# Side-chain replacements in a minibinder against a Spirochaetota cell division protein

The target was a cell division protein from Spirochaetota, or possibly one domain of it.

Target sequence: MHTKNDNSINSFIGNSTYFSGDIETDGPIRIDGKFKGRIISSGMVYLGRKSLSECKIFARDVIIGGTIKGDIYSENSLKVLKSAEIIGNIYSSTIQMDDGVIFDGECRILSKEEMKSLIDKRKIERI

Starting binder: VSSKEDQKADLPRNGRVLVVVPRLGKDGRIYYVARRLDGTILFESYDLNEAFRRARRILEEEARQ

Predicted complex (target, then binder):
Amino acid sequence: MHTKNDNSINSFIGNSTYFSGDIETDGPIRIDGKFKGRIISSGMVYLGRKSLSECKIFARDVIIGGTIKGDIYSENSLKVLKSAEIIGNIYSSTIQMDDGVIFDGECRILSKEEMKSLIDKRKIERI
Amino acid sequence: VSSKEDQKADLPRNGRVLVVVPRLGKDGRIYYVARRLDGTILFESYDLNEAFRRARRILEEEARQ
């Protein structure tokens, strides 16, 4: 309840790192390296410009600057920067993509209430 | 597809989710179709962000009581 303005970085995967696994955190996480698995955050997930991910993301807010193959669930918002490439499906309440984004998939737009319910159901499922 | 819960298993009923999907036109240009889960097409647009905003607006209007 009281985490809506916490912008402190909780977790960071650097650009020389390849991580494979599941990460669950109560706050922001930034990925600049290569990631495979699942990311679950109660806050923001930020994929940096040079990041390469093959994963599912469940978060409140998501910013994509790099390349991701997989499904993205954002309760509140998804912002996709011009350098990004997305292959997979997006589920979110508010979606904005910069010009030049490469997107191959479908966007499912739901209310925040429905997104919260969907995230709770799907974050416990196996990949 | 990375899981078994594809497009409809846990999604809310028709009218509470809208889908925006790219299509390839005959002229080779990508355009975007906004539709309901049952396939009913609501509008088409060449502007993806406009499609997102318009779809969100439709959901918001349908939710107002």
């Amino acid at each position: 309840m009281h985490t809506k303005n916490d912008n402190s970085i909780n977790s960071f995967i650097g650009n020389s790192t390849y991580f494979s696994g599941d990460i669950e955190t109560d706050g922001p996480i930034r990925i600049d390296g290569k990631f495979k698995g699942r990311i679950i955050s109660s806050g923001m997930v930020y994929l940096g410009r040079k990041s390469l991910s093959e994963c599912k993301i469940f978060a409140r807010d998501v910013i994509i600057g790099g390349t991701i193959k997989g499904d993205i669930y954002s309760e509140n918002s998804l912002k996709v920067l011009k350098s990004a490439e997305i292959i997979g499906n997006i589920y979110s309440s508010t979606i904005q993509m910069d010009d030049g984004v490469i997107f191959d998939g479908e966007c499912r737009i739901l209310s925040k209430e429905e997104m919260k319910s969907l995230i709770d159901k799907r974050k416990i499922e196996r990949i | 597809v990375s899981s078994k819960e594809d497009q409809k298993a846990d999604l809310p009923r028709n009218g509470r989710v809208l889908v925006v999907v790219p299509r390839l036109g005959k002229d080779g240009r990508i355009y975007y179709v906004a539709r309901r889960l049952d396939g009913t097409i609501l509008f088409e647009s060449y502007d993806l962000n406009e499609a997102f905003r318009r779809a969100r607006r439709i959901l918001e209007e349908e939710a107002r009581q």

All structures and outcomes below were computed, and none was measured by experiment.

## 1. R35->D + N49->Y

Next to the starting binder, the R35->D + N49->Y variant was predicted to bind far worse. R35, on the binder's second strand, had formed a salt bridge with target E106. N49, on its second helix, had rested against target Q96 and hydrogen-bonded to the backbone of M97.

The variant could not be placed reliably on the target. Aspartate would probably repel E106, and tyrosine may be too long to keep the hydrogen bond. The starting binder remained the incumbent.

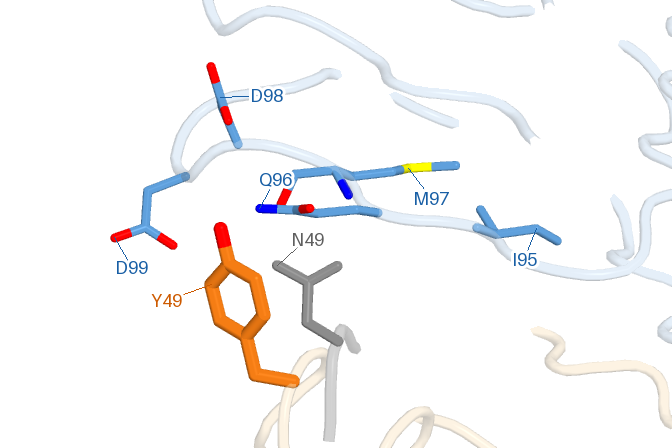
N49->Y overlaid on the earlier pose, with the old side chain gray, the new one orange and target I95 to D99 blue. Dashes in these pictures mark polar contacts in a single prediction; the discussion ignores those that don't recur across predictions.

## 2. V17->A + F52->L

Summed up in a word, the prediction for V17->A + F52->L was worse. Binder V17, in the loop before the first strand, had lain against target R108 and L110, while F52 on the second helix had covered target I95, M97 and C107. No dependable binding arrangement emerged. Both replacements were hydrophobic but smaller, so they may have left these surfaces underfilled.

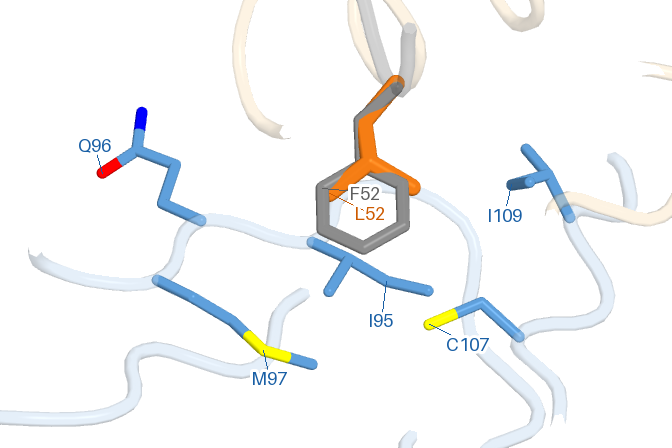
F52->L with target I95, M97, C107 and I109.

## 3. A55->R + L59->I

For the A55->R + L59->I variant, predicted affinity declined sharply. On the binder's second helix, A55 had grazed target I109, and L59 had sat against I109 and L110. The new complex was too uncertain to read. A long, charged arginine plausibly suited this hydrophobic patch poorly, though isoleucine's different branching could also have disturbed the fit.

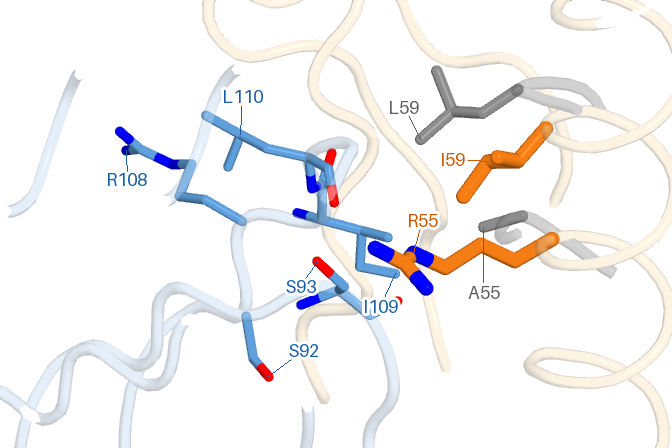
A55->R + L59->I overlaid on the earlier pose, with target S93, I109 and L110.

## 4. D10->Q + P12->R

Compared with the incumbent, D10->Q + P12->R was expected to bind much more weakly. In the binder's loop, D10 had been near the similarly charged target E125, and P12 had nestled against target L110 and E114. The variant found no convincing position. Any relief from removing the acid may have been outweighed by losing proline's rigidity and compact fit.

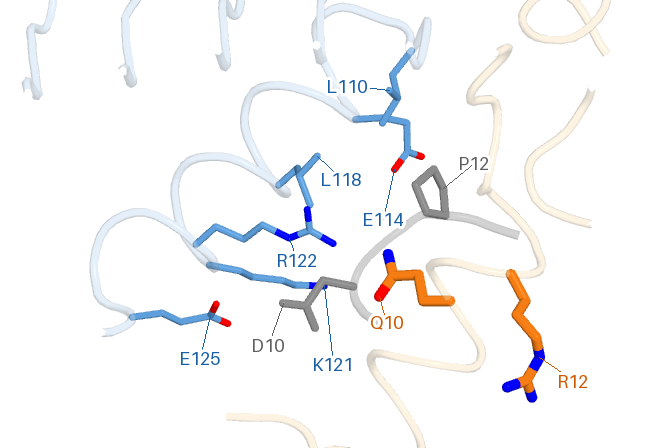
D10->Q + P12->R overlaid on the earlier pose, with target L110, E114, R122 and E125.

## 5. V17->D

In short, the prediction for V17->D was far worse. Binder valine had contacted target R108 and L110, and with aspartate the binding geometry became uncertain. Although an acid could in principle pair with R108, the result suggested that this site needed nonpolar packing, since shielding a charge from water is costly.

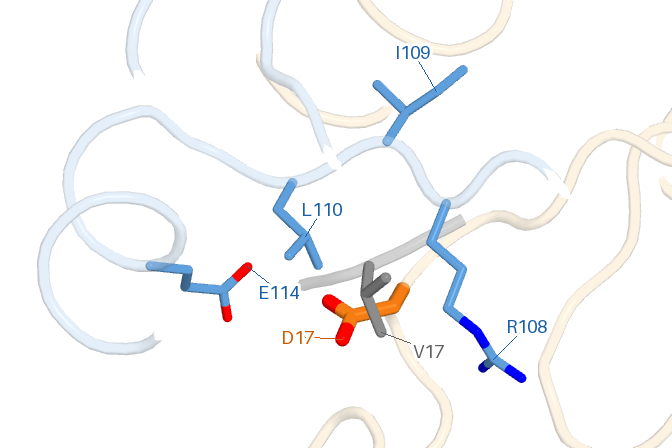
V17->D with target R108, I109, L110 and E114.

## 6. V21->A

For the V21->A variant, computed affinity improved. Valine and alanine both leaned on target E106 from the binder's first strand, so the contacts did not explain the gain. The smaller side chain may have let the strands settle together more easily. This design became the incumbent.

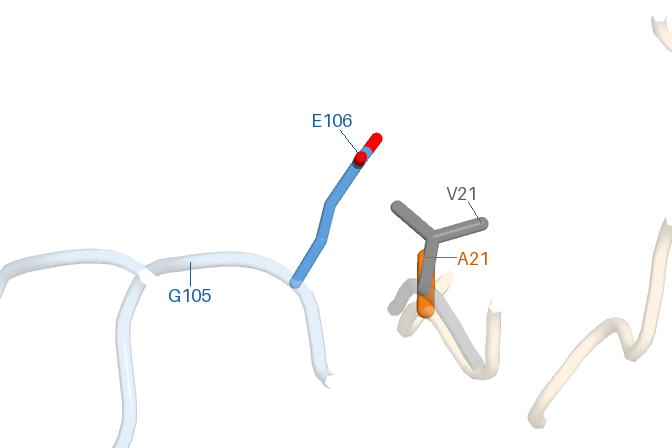
V21->A with target G105 and E106.

## 7. R16->G + V17->A

Against the new incumbent, R16->G + V17->A was predicted to bind far worse. Binder R16 had rested on target E114, whereas glycine only brushed that area. Alanine at binder position 17 still met target L110 but no longer reached R108. Thinner packing and a floppier loop were both plausible causes.

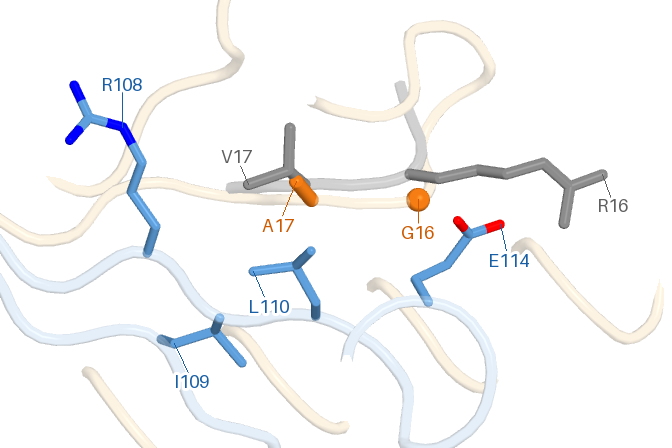
R16->G + V17->A with target R108, L110 and E114.

## 8. L18->I

In a word, the predicted effect of L18->I was neutral. Either residue on the binder's first strand made a backbone hydrogen bond with target I109, an interaction that does not directly involve the side chain. Binder F52 picked up contact with I109 without evident benefit, and the incumbent stayed.

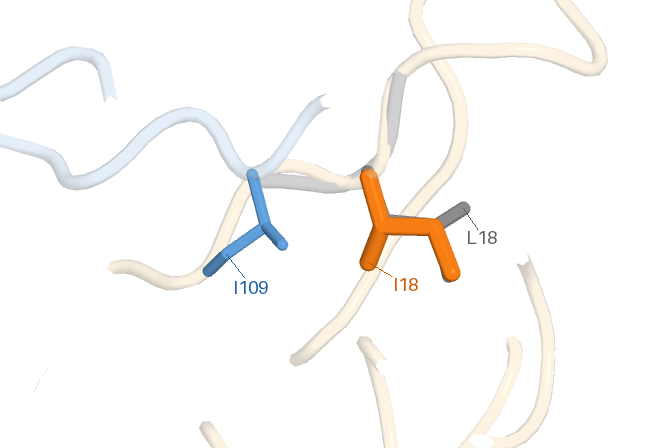
L18->I with target I109.

## 9. K8->D + R16->K

For the K8->D + R16->K variant, predicted affinity improved greatly. K8, on the binder's first helix, had lacked a steady partner, but aspartate formed a salt bridge with target R108. Binder K16 kept the packing against target E114 and restored a salt bridge that R16 had made in the starting binder but not in the incumbent.

Binder D10 and L11 also gained packing against target K121 and R108, respectively. Better charge pairing probably anchored the loop, though neither replacement was tested alone. Both were carried forward.

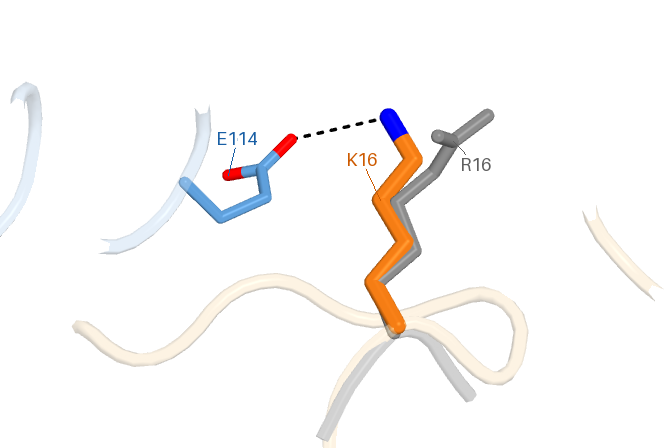
R16->K with target E114.

## 10. Q7->A + R57->E

Next to the incumbent, Q7->A + R57->E was modelled as binding about equally well. On the binder's first helix, alanine gave up Q7's hydrogen bond to target N89 but kept the backbone bond to target R122. Position 57, on the second helix, had no lasting contact with either charge. The N89 bond therefore seemed dispensable. Neither replacement was kept.

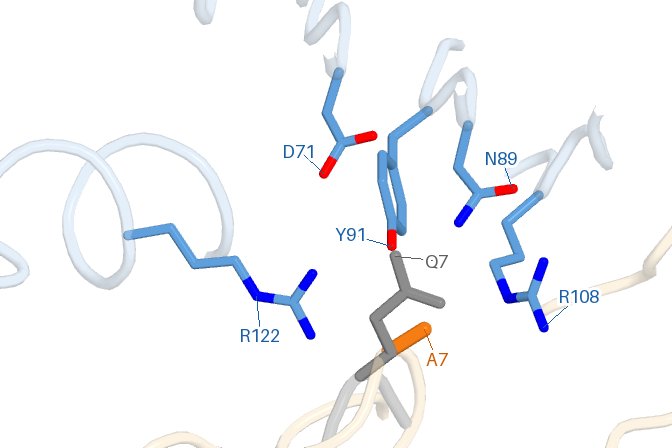
Q7->A with target N89, Y91, R108 and R122.

## 11. Y32->W

The one-word verdict on Y32->W, as computed, was neutral. Tyrosine on the binder's second strand had not steadily engaged the target, while the larger tryptophan reached target F103. The added aromatic contact brought no clear advantage, and Y32 was retained.

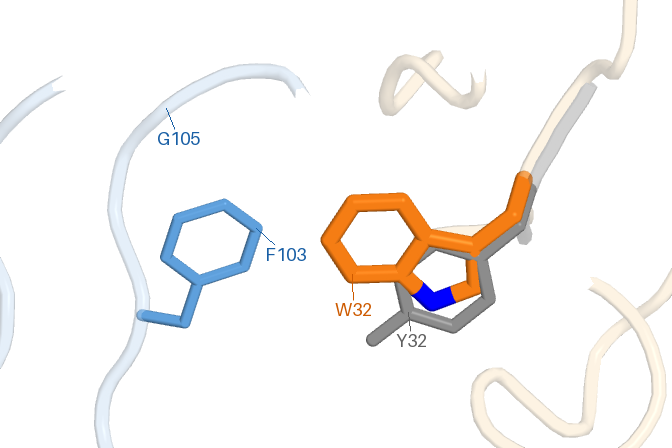
Y32->W with target F103 and G105.

## 12. V19->L + R56->H

For the V19->L + R56->H variant, modelled affinity fell steeply. Leucine on the binder's first strand lay against target R108, as valine had. On the second helix, R56 had only skimmed target S93 and I109 to K112, whereas histidine hydrogen-bonded to the S93 backbone.

Binder R35, however, lost its salt bridge with target E106, along with its unfavorable closeness to R108. The bulkier leucine may have displaced it, although histidine could have shared the blame.

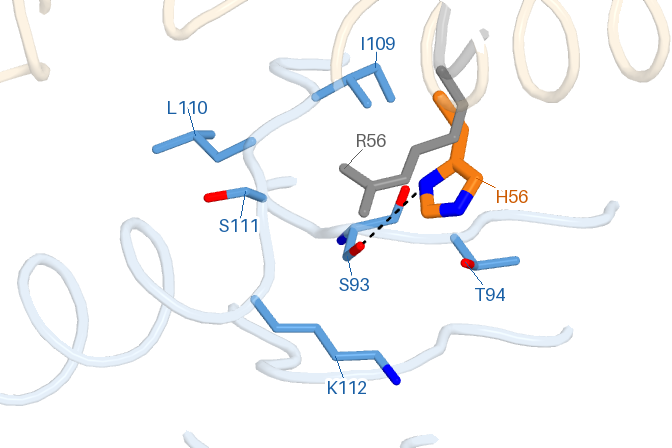
R56->H with target S93, T94 and I109 to K112.

## 13. D10->Q + V19->L

Relative to the incumbent, D10->Q + V19->L was predicted to bind far worse. Despite lying near target E125, binder D10 had made a salt bridge with target R122, plus packing and a backbone hydrogen bond with K121. Glutamine made only glancing contact with them.

Binder R35 again lost its bridge to target E106. Binder K4 paired with E106 instead but came close to the positive target R108. The repeated disruption of R35 pointed to V19->L, though losing D10's contacts probably cost something too.

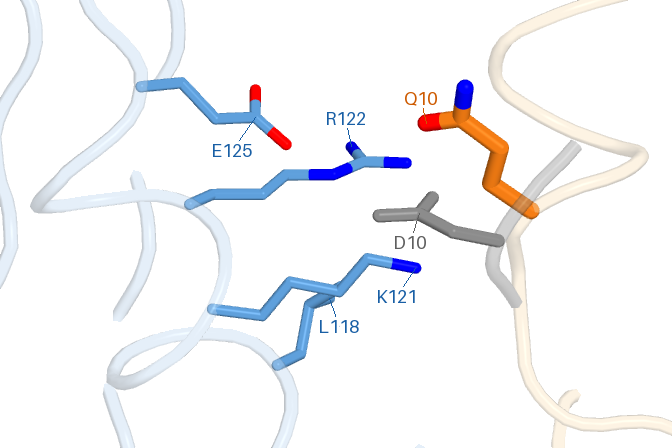
D10->Q with target L118, K121, R122 and E125.

## 14. L18->M

Put briefly, the prediction for L18->M was neutral. Methionine preserved the binder's backbone hydrogen bond with target I109, again suggesting that strand pairing mattered more here than the exact hydrophobic side chain. The incumbent was unchanged.

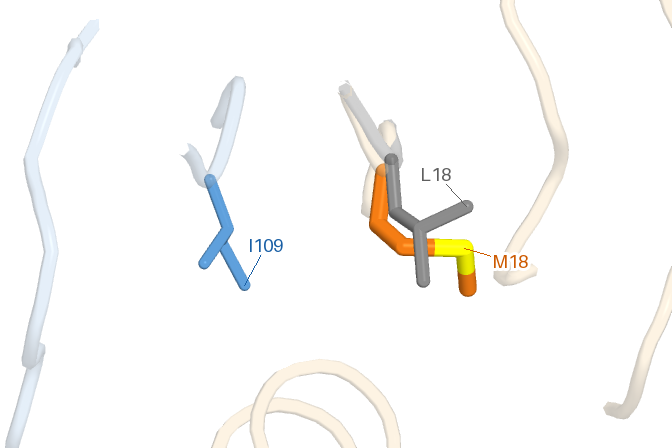
L18->M with target I109.

## 15. L18->I + L48->A

For the L18->I + L48->A variant, expected affinity rose. Binder I18 kept the backbone bond with target I109. L48, on the binder's second helix, had lightly touched target M97 and F103. Alanine made no steady contact, but binder P22 now settled against F103.

Trimming L48 may have made room for that approach. L18->I had been neutral in an earlier background, which hinted at L48->A, but a joint effect remained possible. Both replacements entered the incumbent.

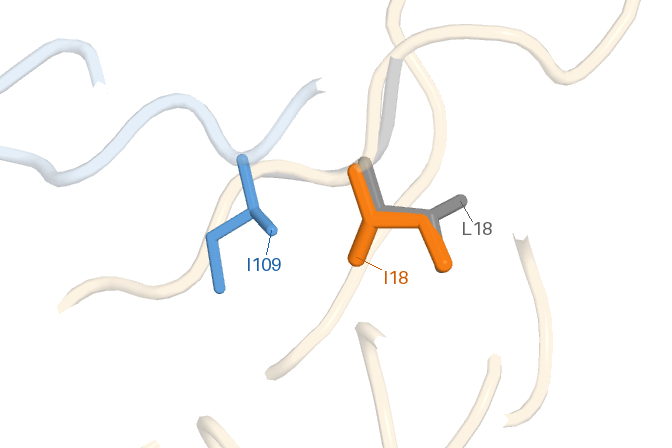
L18->I beside target I109.

## 16. Q7->L + V19->M

Next to that incumbent, Q7->L + V19->M was predicted to bind worse. Binder L7 kept the backbone bond to target R122 but lost the bond to N89. Binder V19 had contacted target E106 and R108, while methionine met only R108. Binder R35 no longer sat close to R108, but any relief was evidently insufficient.

Since design 10 had tolerated losing the N89 bond, the longer side chain at position 19 was the likelier cause, though it was not isolated. Neither replacement was kept.

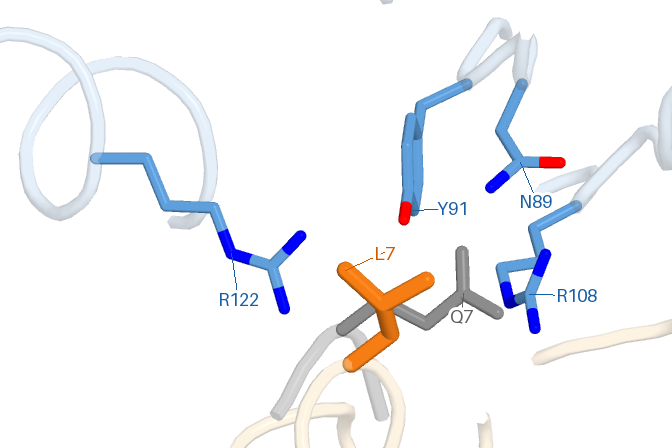
Q7->L with target N89, Y91, R108 and R122.

## The resulting binder

Design 15 was the best overall and was predicted to bind far better than the starting binder. It carried K8->D + R16->K + L18->I + V21->A + L48->A.

Final sequence: VSSKEDQDADLPRNGKVIVVAPRLGKDGRIYYVARRLDGTILFESYDANEAFRRARRILEEEARQ

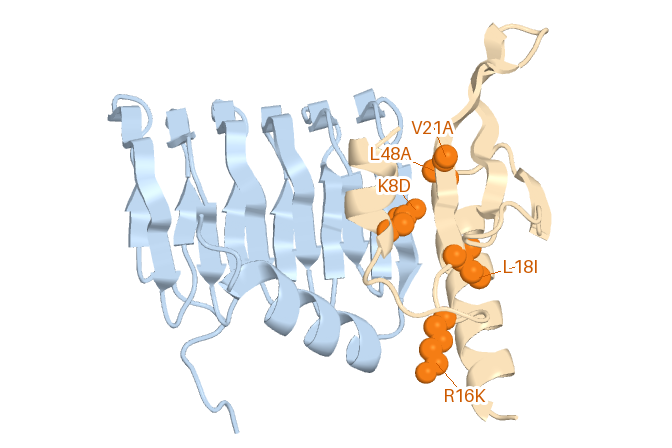
The whole final complex, with the target pale blue, the binder pale orange and side chains that differ from the start as orange spheres.

## What the target wanted

The predictions favored a binder strand paired with the target's, through backbone bonds from binder positions 18 and 20 to target I109 and C107. Along that binder strand, position 18 accepted leucine, isoleucine or methionine, position 19 did best as valine, and position 21 preferred alanine to valine.

Around it, the favored binders kept hydrophobic side chains: P12 and V17 against target L110, F52 over target I95, M97 and C107, and L59 against target I109 and L110. A small residue at binder position 48 accompanied packing of P22 on target F103. Complementary charges completed the interface, with binder D8, D10, K16 and R35 meeting target R108, R122, E114 and E106, respectively.

The clearest thing to avoid was an acid at binder position 17. Less certainly, because the replacements came in pairs, the predictions disfavored enlarging V19, shrinking V17 or F52, putting arginine at 12 or 55 or glycine at 16, and giving up the salt bridges of D10 or R35.